Q: What surface does this nanobody cover on its target, a DUF2591 domain-containing protein?

Target: MTEPIKLNKMRTSELTGAALDWAVAKCEGMSRLDERVTSEGVSWAGDFFQPSKHWSEGGPIIERERISTEWSSLWNCWTARDLRNAAFSFTGPTPLIAAMRCFVASRLGEEVEVPDELA

Starting nanobody: EVQVVESGGGLVQPGGSLRLSCAASGFTSAHSTLLVGWYRQAPGNQHERVAIIDPGDMTFYPDSVKGRFTISRDNAKNTGYLQMNSLKSEDTAVYYCATKDSTAYSEDDTYWGQGTQVTVSS

Backbone model:
Amino acid sequence: MTEPIKLNKMRTSELTGAALDWAVAKCEGMSRLDERVTSEGVSWAGDFFQPSKHWSEGGPIIERERISTEWSSLWNCWTARDLRNAAFSFTGPTPLIAAMRCFVASRLGEEVEVPDELA
Amino acid sequence: EVQVVESGGGLVQPGGSLRLSCAASGFTSAHSTLLVGWYRQAPGNQHERVAIIDPGDMTFYPDSVKGRFTISRDNAKNTGYLQMNSLKSEDTAVYYCATKDSTAYSEDDTYWGQGTQVTVSS
Repeated sequence: MTEPIKLNKMRTSELTGAALDWAVAKCEGMSRLDERVTSEGVSWAGDFFQPSKHWSEGGPIIERERISTEWSSLWNCWTARDLRNAAFSFTGPTPLIAAMRCFVASRLGEEVEVPDELA
Repeated sequence: EVQVVESGGGLVQPGGSLRLSCAASGFTSAHSTLLVGWYRQAPGNQHERVAIIDPGDMTFYPDSVKGRFTISRDNAKNTGYLQMNSLKSEDTAVYYCATKDSTAYSEDDTYWGQGTQVTVSS
């Protein structure tokens, strides 16, 4: 019998690292049968899913979801938005972080539950 | 309506200190974490970015103020601060605070104060 993973509520705009990557995996419907949740994120058959860090994993999501990213010299950061839902615009220190926050918000809203060890 | 009001400017001697405040109101409570930025303009110069704090508490300072200025934020009060130490005559400028909800649609959702004069002189 597997104990349930404790979840903690976080603001989507504050997600980063493993917490953000986990939230993206949840939106992608990735199965938990063969995955492990660690402080470094979600792994599947020994491979980490890190779309907020790796373009090979985050880029397809950006393309599929038509997420726009833009550098803001005023704020010294990246912004991301989904023009089909113009009310969503998120910031981040990298384009992938901004874009993945934007994606998670579009699917799960401005707050998300993540495993406690990732909070 | 979002409003931004700066305070804490004034006349100070070289080597002195000032603490600027940036009070923001009118944001929704769901977005209590703001980007806060301080900018300055001296006569005859272009605007200079002086300090930024993002929702994750990451900060940015140009070399001209690094180590002397510290930006901070009190989310409960929706207020940003700029602690300015070891002030020099070249710090004389009008200082502006800008705020933005981290989820706002565009840079057009940036709200500016009216500015506060800081003068460093003997």

A: It covers several strands, their adjoining loops and nearby helical residues. All structures and outcomes here are computed, so each verdict on binding is a prediction, not a measurement. Each variant is compared with the parent sequence, the best design up to that point.

Q: What does S102L do in CDR3?

A: It is predicted to be neutral. Serine only grazes the target, whereas leucine rests against target S89 and T91 and makes a backbone hydrogen bond to S89. However, the pose shifts, binder T103 and A104 lose contacts, and like charges approach each other, perhaps cancelling the gain.

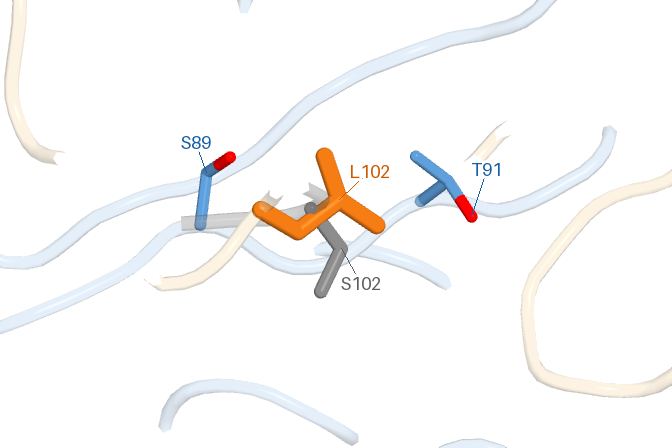
S102L near target S89 and T91, with the old binder overlaid on the new pose, the old side chain gray, the new orange and target residues blue. These views use one predicted model apiece and draw its polar contacts as dashes; the text goes by what most predictions agree on, which may be fewer bonds.

Q: And S32E, in CDR1?

A: It is predicted to be tolerated, without benefit. Glutamate turns a marginal contact with target R11 into a salt bridge, which may only repay the cost of removing water from the charges.

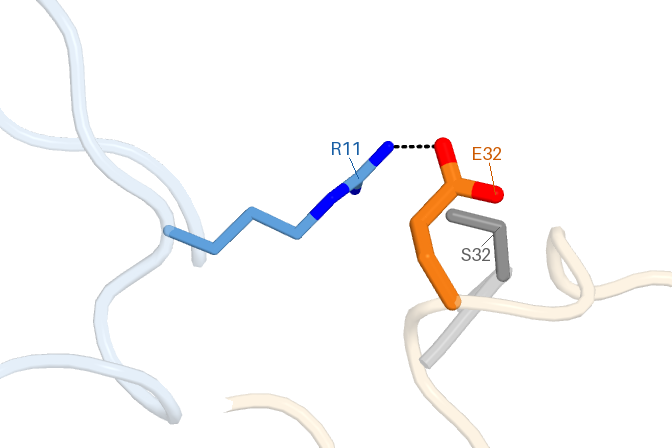
S32E beside target R11.

Q: What about E107Y in CDR3?

A: Predicted binding is about the same. Glutamate skims target S72 and tyrosine skims target A86, so neither appears to contribute much.

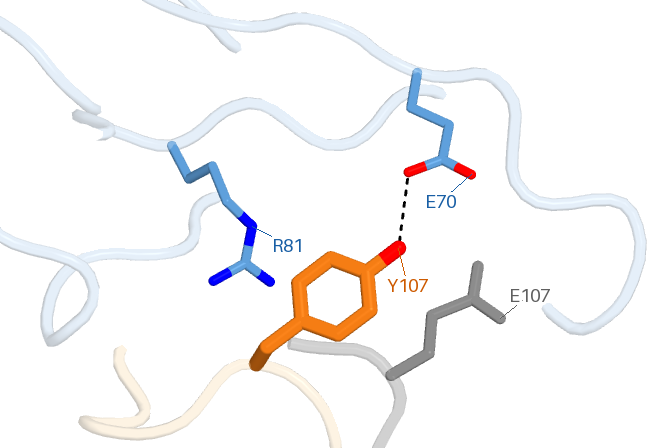
E107Y with target E70 and R81, the old binder overlaid on the new pose.

Q: How does A104F, in the same loop, fare?

A: It is predicted to be neutral. Both residues hydrogen-bond to target S89 through their backbone, and the ring adds no contact.

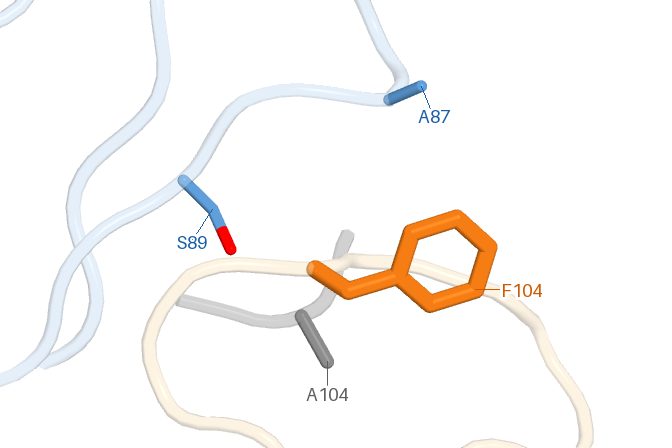
A104F beside target A87 and S89.

Q: And A30G with L35H, both in CDR1?

A: The pair is predicted to be neutral. Glycine gives up a faint contact with target R11. Histidine keeps leucine's contacts with target W75 and T91 and adds a hydrogen bond to T91, possibly offset by contacts lost at binder T103 and A104.

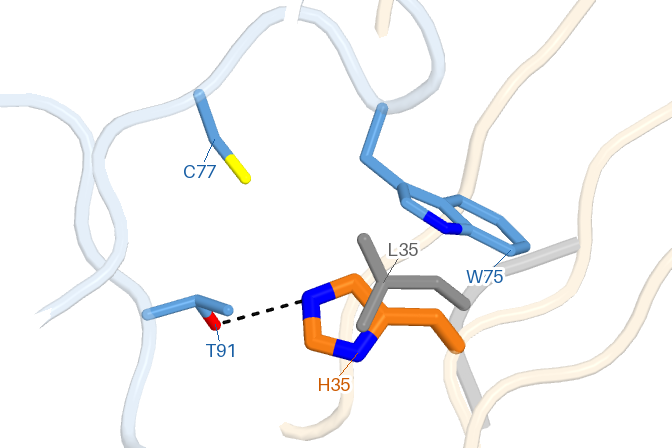
L35H among target W75, C77 and T91.

Q: What if P55L in CDR2 accompanies E107Y?

A: Predicted binding is weaker. The proline lies at the edge of target T91, but the variant cannot be placed reliably, so its contacts are unknown. Since E107Y alone is tolerated, P55L is the likelier cause, perhaps because proline shapes the loop.

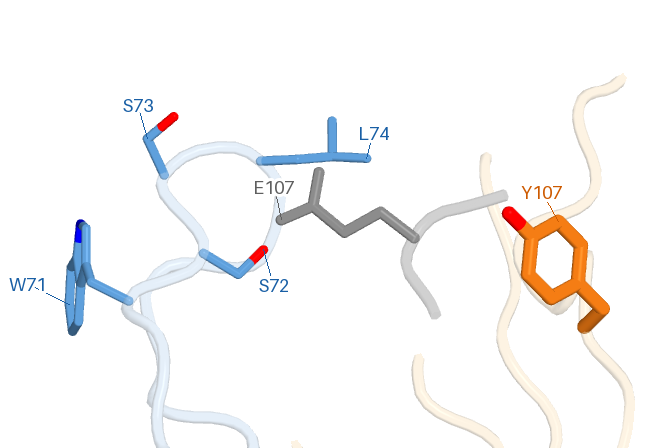
E107Y near target W71, S72, S73 and L74, the variant overlaid on the earlier pose.

Q: How about T33S in CDR1 with D54L in CDR2?

A: This variant is predicted to be beneficial and becomes the parent sequence. Serine keeps the hydrogen bond to target E14 and fits against it more closely. Leucine reaches target C77, where aspartate has no lasting contact, and binder S102 gains a hydrogen bond to target S13. A nonpolar side chain plausibly suits the cysteine, though neither mutation can be credited separately.

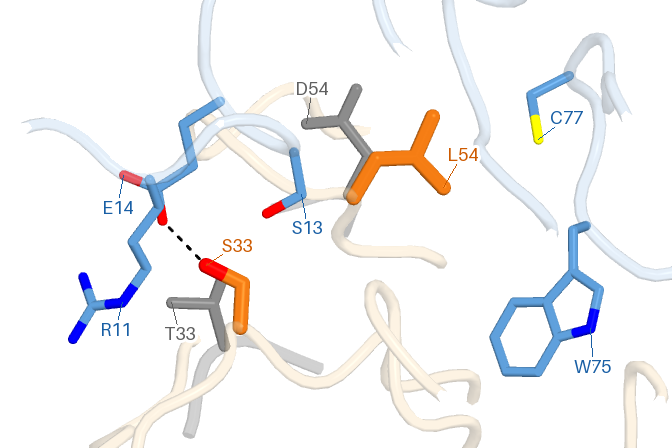
T33S and D54L with target R11, S13, E14, W75 and C77.

Q: And I52F in CDR2 with T110F in CDR3?

A: They are predicted to be severely damaging. In the parent sequence both residues touch target W75, and threonine also hydrogen-bonds to it and contacts target L74. The variant has no dependable modelled arrangement; one or both rings may crowd this patch.

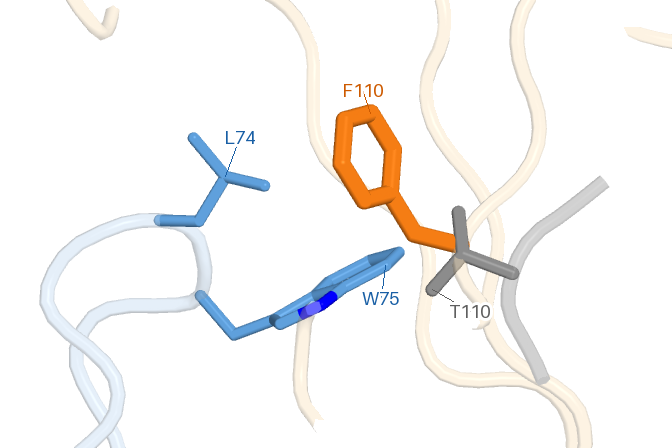
T110F beside target L74 and W75.

Q: What happens with H31F in CDR1 plus E107D?

A: Predicted binding is stronger, and both mutations are kept. Position 31 loses its backbone hydrogen bond to target R11. Position 107 trades a salt bridge with target R81, present in this parent sequence, for a hydrogen bond to target S72 and contact with L74. Other contacts rearrange, with binder S32 now bonding to target E14, so the source of the gain is uncertain.

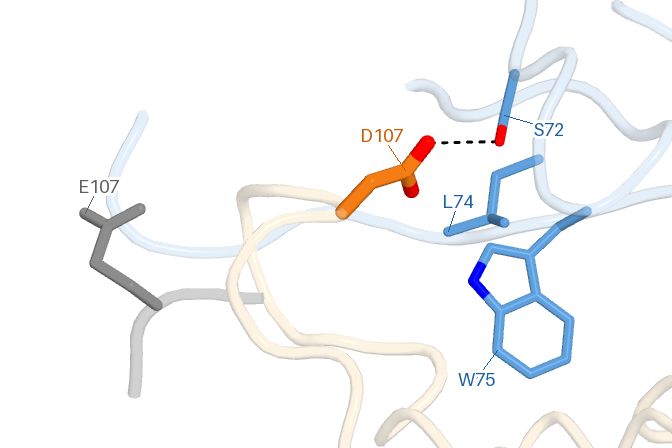
E107D with target S72, L74 and W75, the old binder overlaid on the new pose.

Q: What does S102H do?

A: It is predicted to be advantageous and is carried forward. Where serine only brushes the surface, histidine lies against target S13 and F90 and hydrogen-bonds with S89. Binder Y105 also gains contact with target E70 and T79. A polar ring may suit this partly polar site better than leucine, although S102L has a different parent sequence.

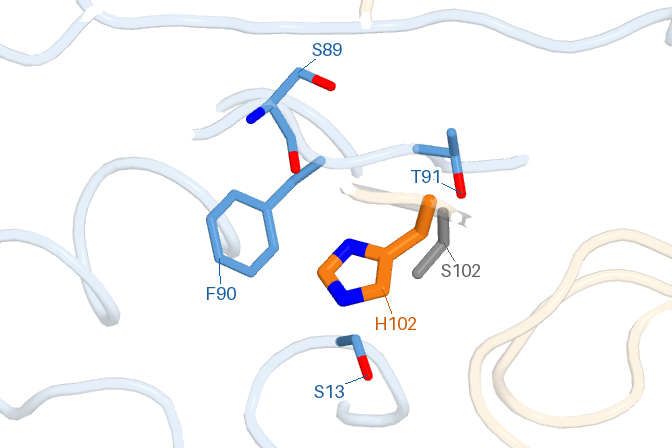
S102H among target S13, S89, F90 and T91.

Q: And returning to glutamate, with D107E?

A: That is predicted to be deleterious. Both acids hydrogen-bond to target S72 and touch L74, so the contacts do not explain the preference for aspartate.

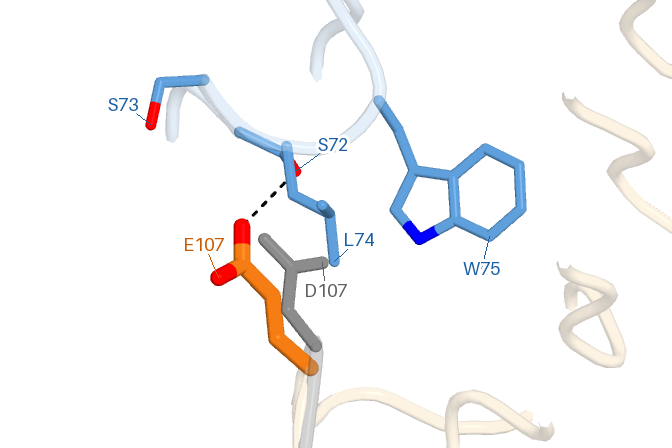
D107E near target S72, S73, L74 and W75.

Q: How does S32G compare?

A: It is predicted to be neutral, so serine stays. Glycine loses the hydrogen bond to target E14, suggesting that this bond is dispensable.

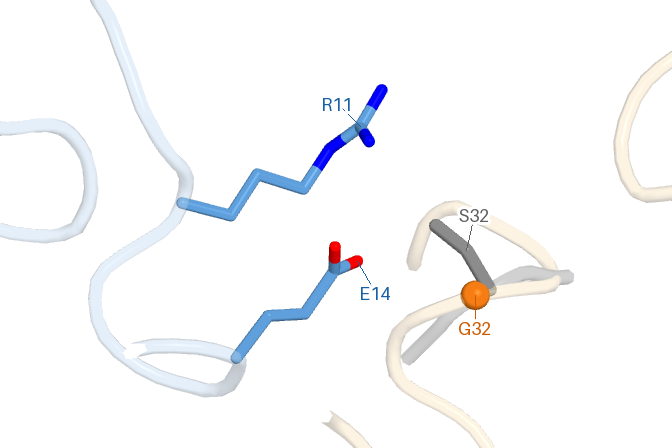
S32G near target R11 and E14.

Q: What about P55A together with Y105R in CDR3?

A: Predicted binding is much weaker. Alanine still touches target S13 but loses the backbone hydrogen bond to target R101. Tyrosine spans target E70, T79, R81 and S89, hydrogen-bonding to E70 and S89, whereas arginine engages only target A86. Repulsion from R81 may contribute, but either mutation could be responsible.

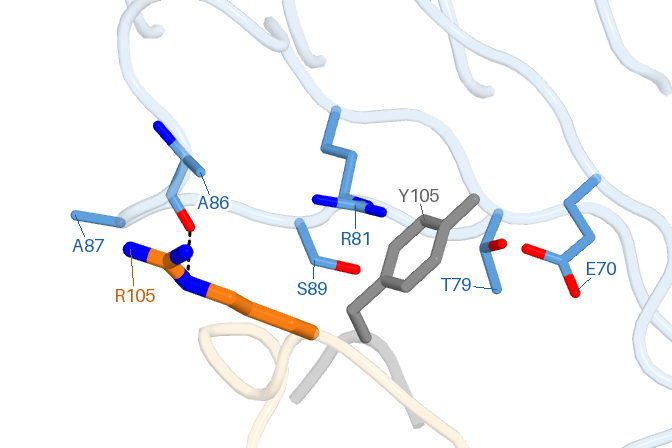
Y105R with target E70, T79, R81, A86, A87 and S89.

Q: And L35W combined with G56Q in CDR2?

A: This variant is predicted to be strongly deleterious. Tryptophan adds target C77 to leucine's contacts, and glutamine bonds to the backbone of target E14, which glycine hardly reaches. Meanwhile binder A30, S32 and S33 lose contacts with target R11, E14 and S13 respectively, so the added bulk may displace CDR1.

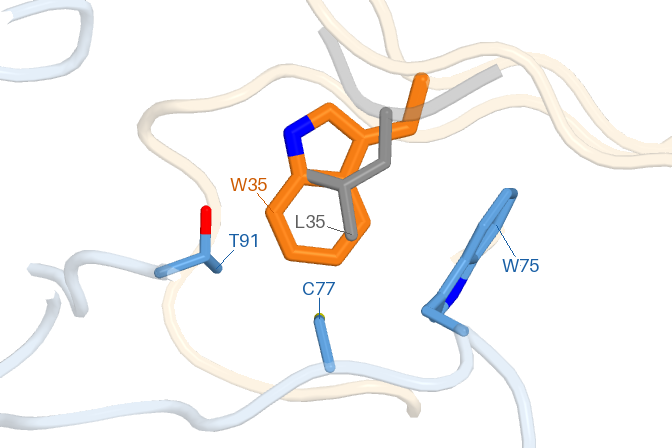
L35W among target W75, C77 and T91.

Q: How does H102N fare?

A: Predicted binding is weaker. Asparagine still touches target S13 but loses histidine's contact with target F90 and its hydrogen bonds with S89. Polarity alone seems insufficient; the ring's size and shape may matter too.

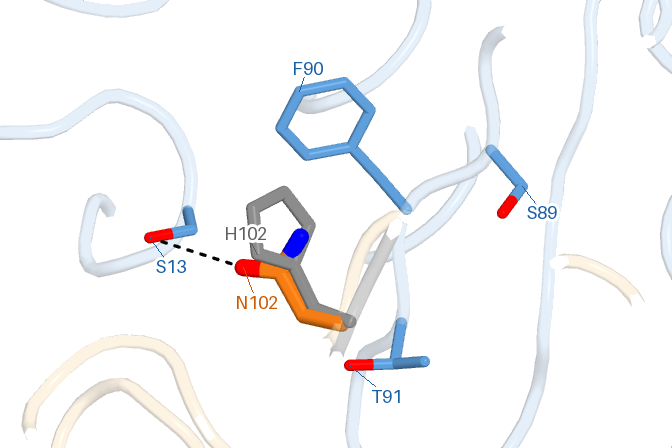
H102N among target S13, S89, F90 and T91.

Q: What does G56L do?

A: It is predicted to be highly damaging. Unlike glycine, leucine presses against target E14, and binder A30, S32 and S33 lose the same contacts as in the variant carrying G56Q. This suggests there is little room at position 56, and that G56Q could account for that earlier loss without L35W.

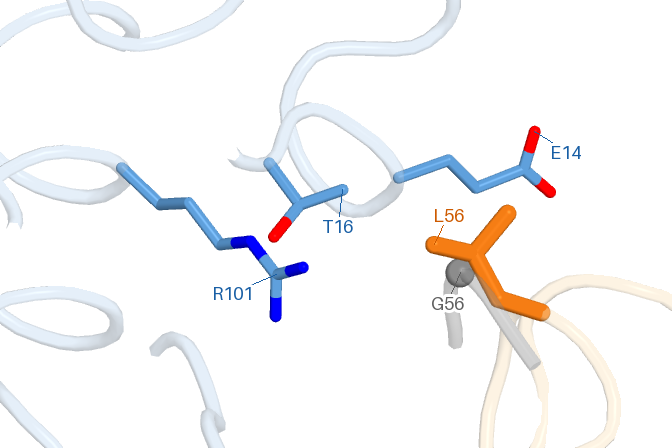
G56L near target E14, T16 and R101.

Q: And M58Y, also in CDR2?

A: It is predicted to be beneficial and joins the parent sequence. Methionine touches only target P93, while tyrosine covers target T16, P93 and I97. Binder L54 and P55 also gain contact with target G92 and E14, respectively. The broad ring probably suits this largely nonpolar patch.

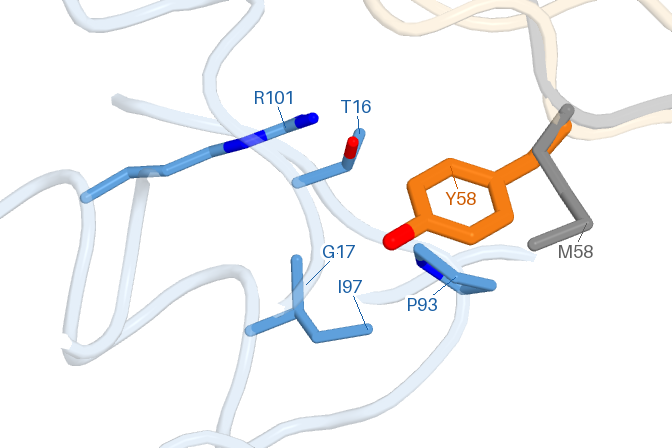
M58Y with target T16, G17, P93, I97 and R101.

Q: What about A98P in CDR3?

A: It is predicted to be tolerated, with no gain, so alanine stays. Both residues rest against target W75, and binder Y58 loses its contact with target I97 at no evident cost.

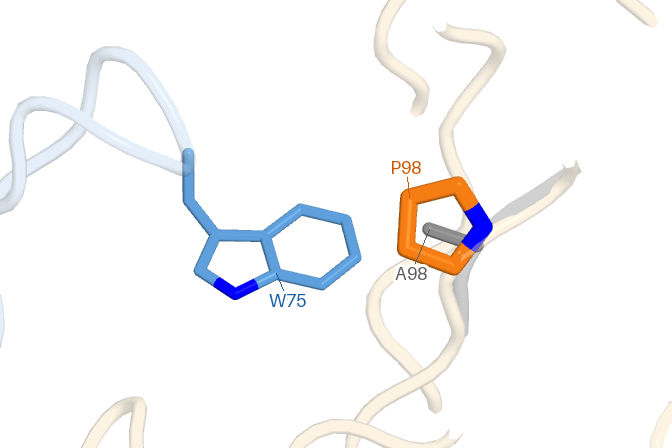
A98P beside target W75.

Q: Which design ranks highest overall?

A: The one carrying H31F, T33S, D54L, M58Y, S102H and E107D. Its predicted binding is much stronger than the starting nanobody's, and its interface is modelled with confidence.

Final nanobody: EVQVVESGGGLVQPGGSLRLSCAASGFTSAFSSLLVGWYRQAPGNQHERVAIILPGDYTFYPDSVKGRFTISRDNAKNTGYLQMNSLKSEDTAVYYCATKDHTAYSDDDTYWGQGTQVTVSS

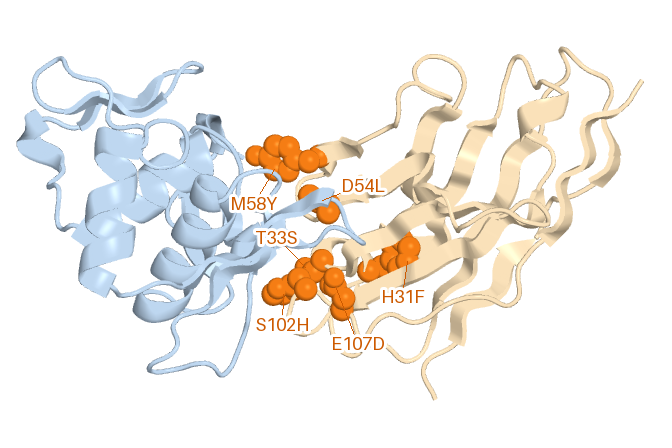
The whole final complex, with the target pale blue, the binder pale orange and side chains that differ from the start as orange spheres.

Q: What does this target want from a binder?

A: The predictions favor a close fit around target L74 and W75, supplied by binder L35, Y39, I52, A98, K100, T110 and W112, with binder R49 and F60 holding target N76. They favor histidine at binder position 102 against target S89 and F90, tyrosine at 58 over target P93, and aspartate over glutamate at 107. A small polar S33, a nonpolar L54, a rigid P55 and an aromatic Y105 also appear to suit the interface, though that evidence comes from paired mutations.

The predictions disfavor bulk in place of binder G56, phenylalanines at 52 and 110 together, and replacing P55 and Y105 together. An extra salt bridge or hydrogen bond, as at binder positions 32 and 35, need not bring any predicted gain.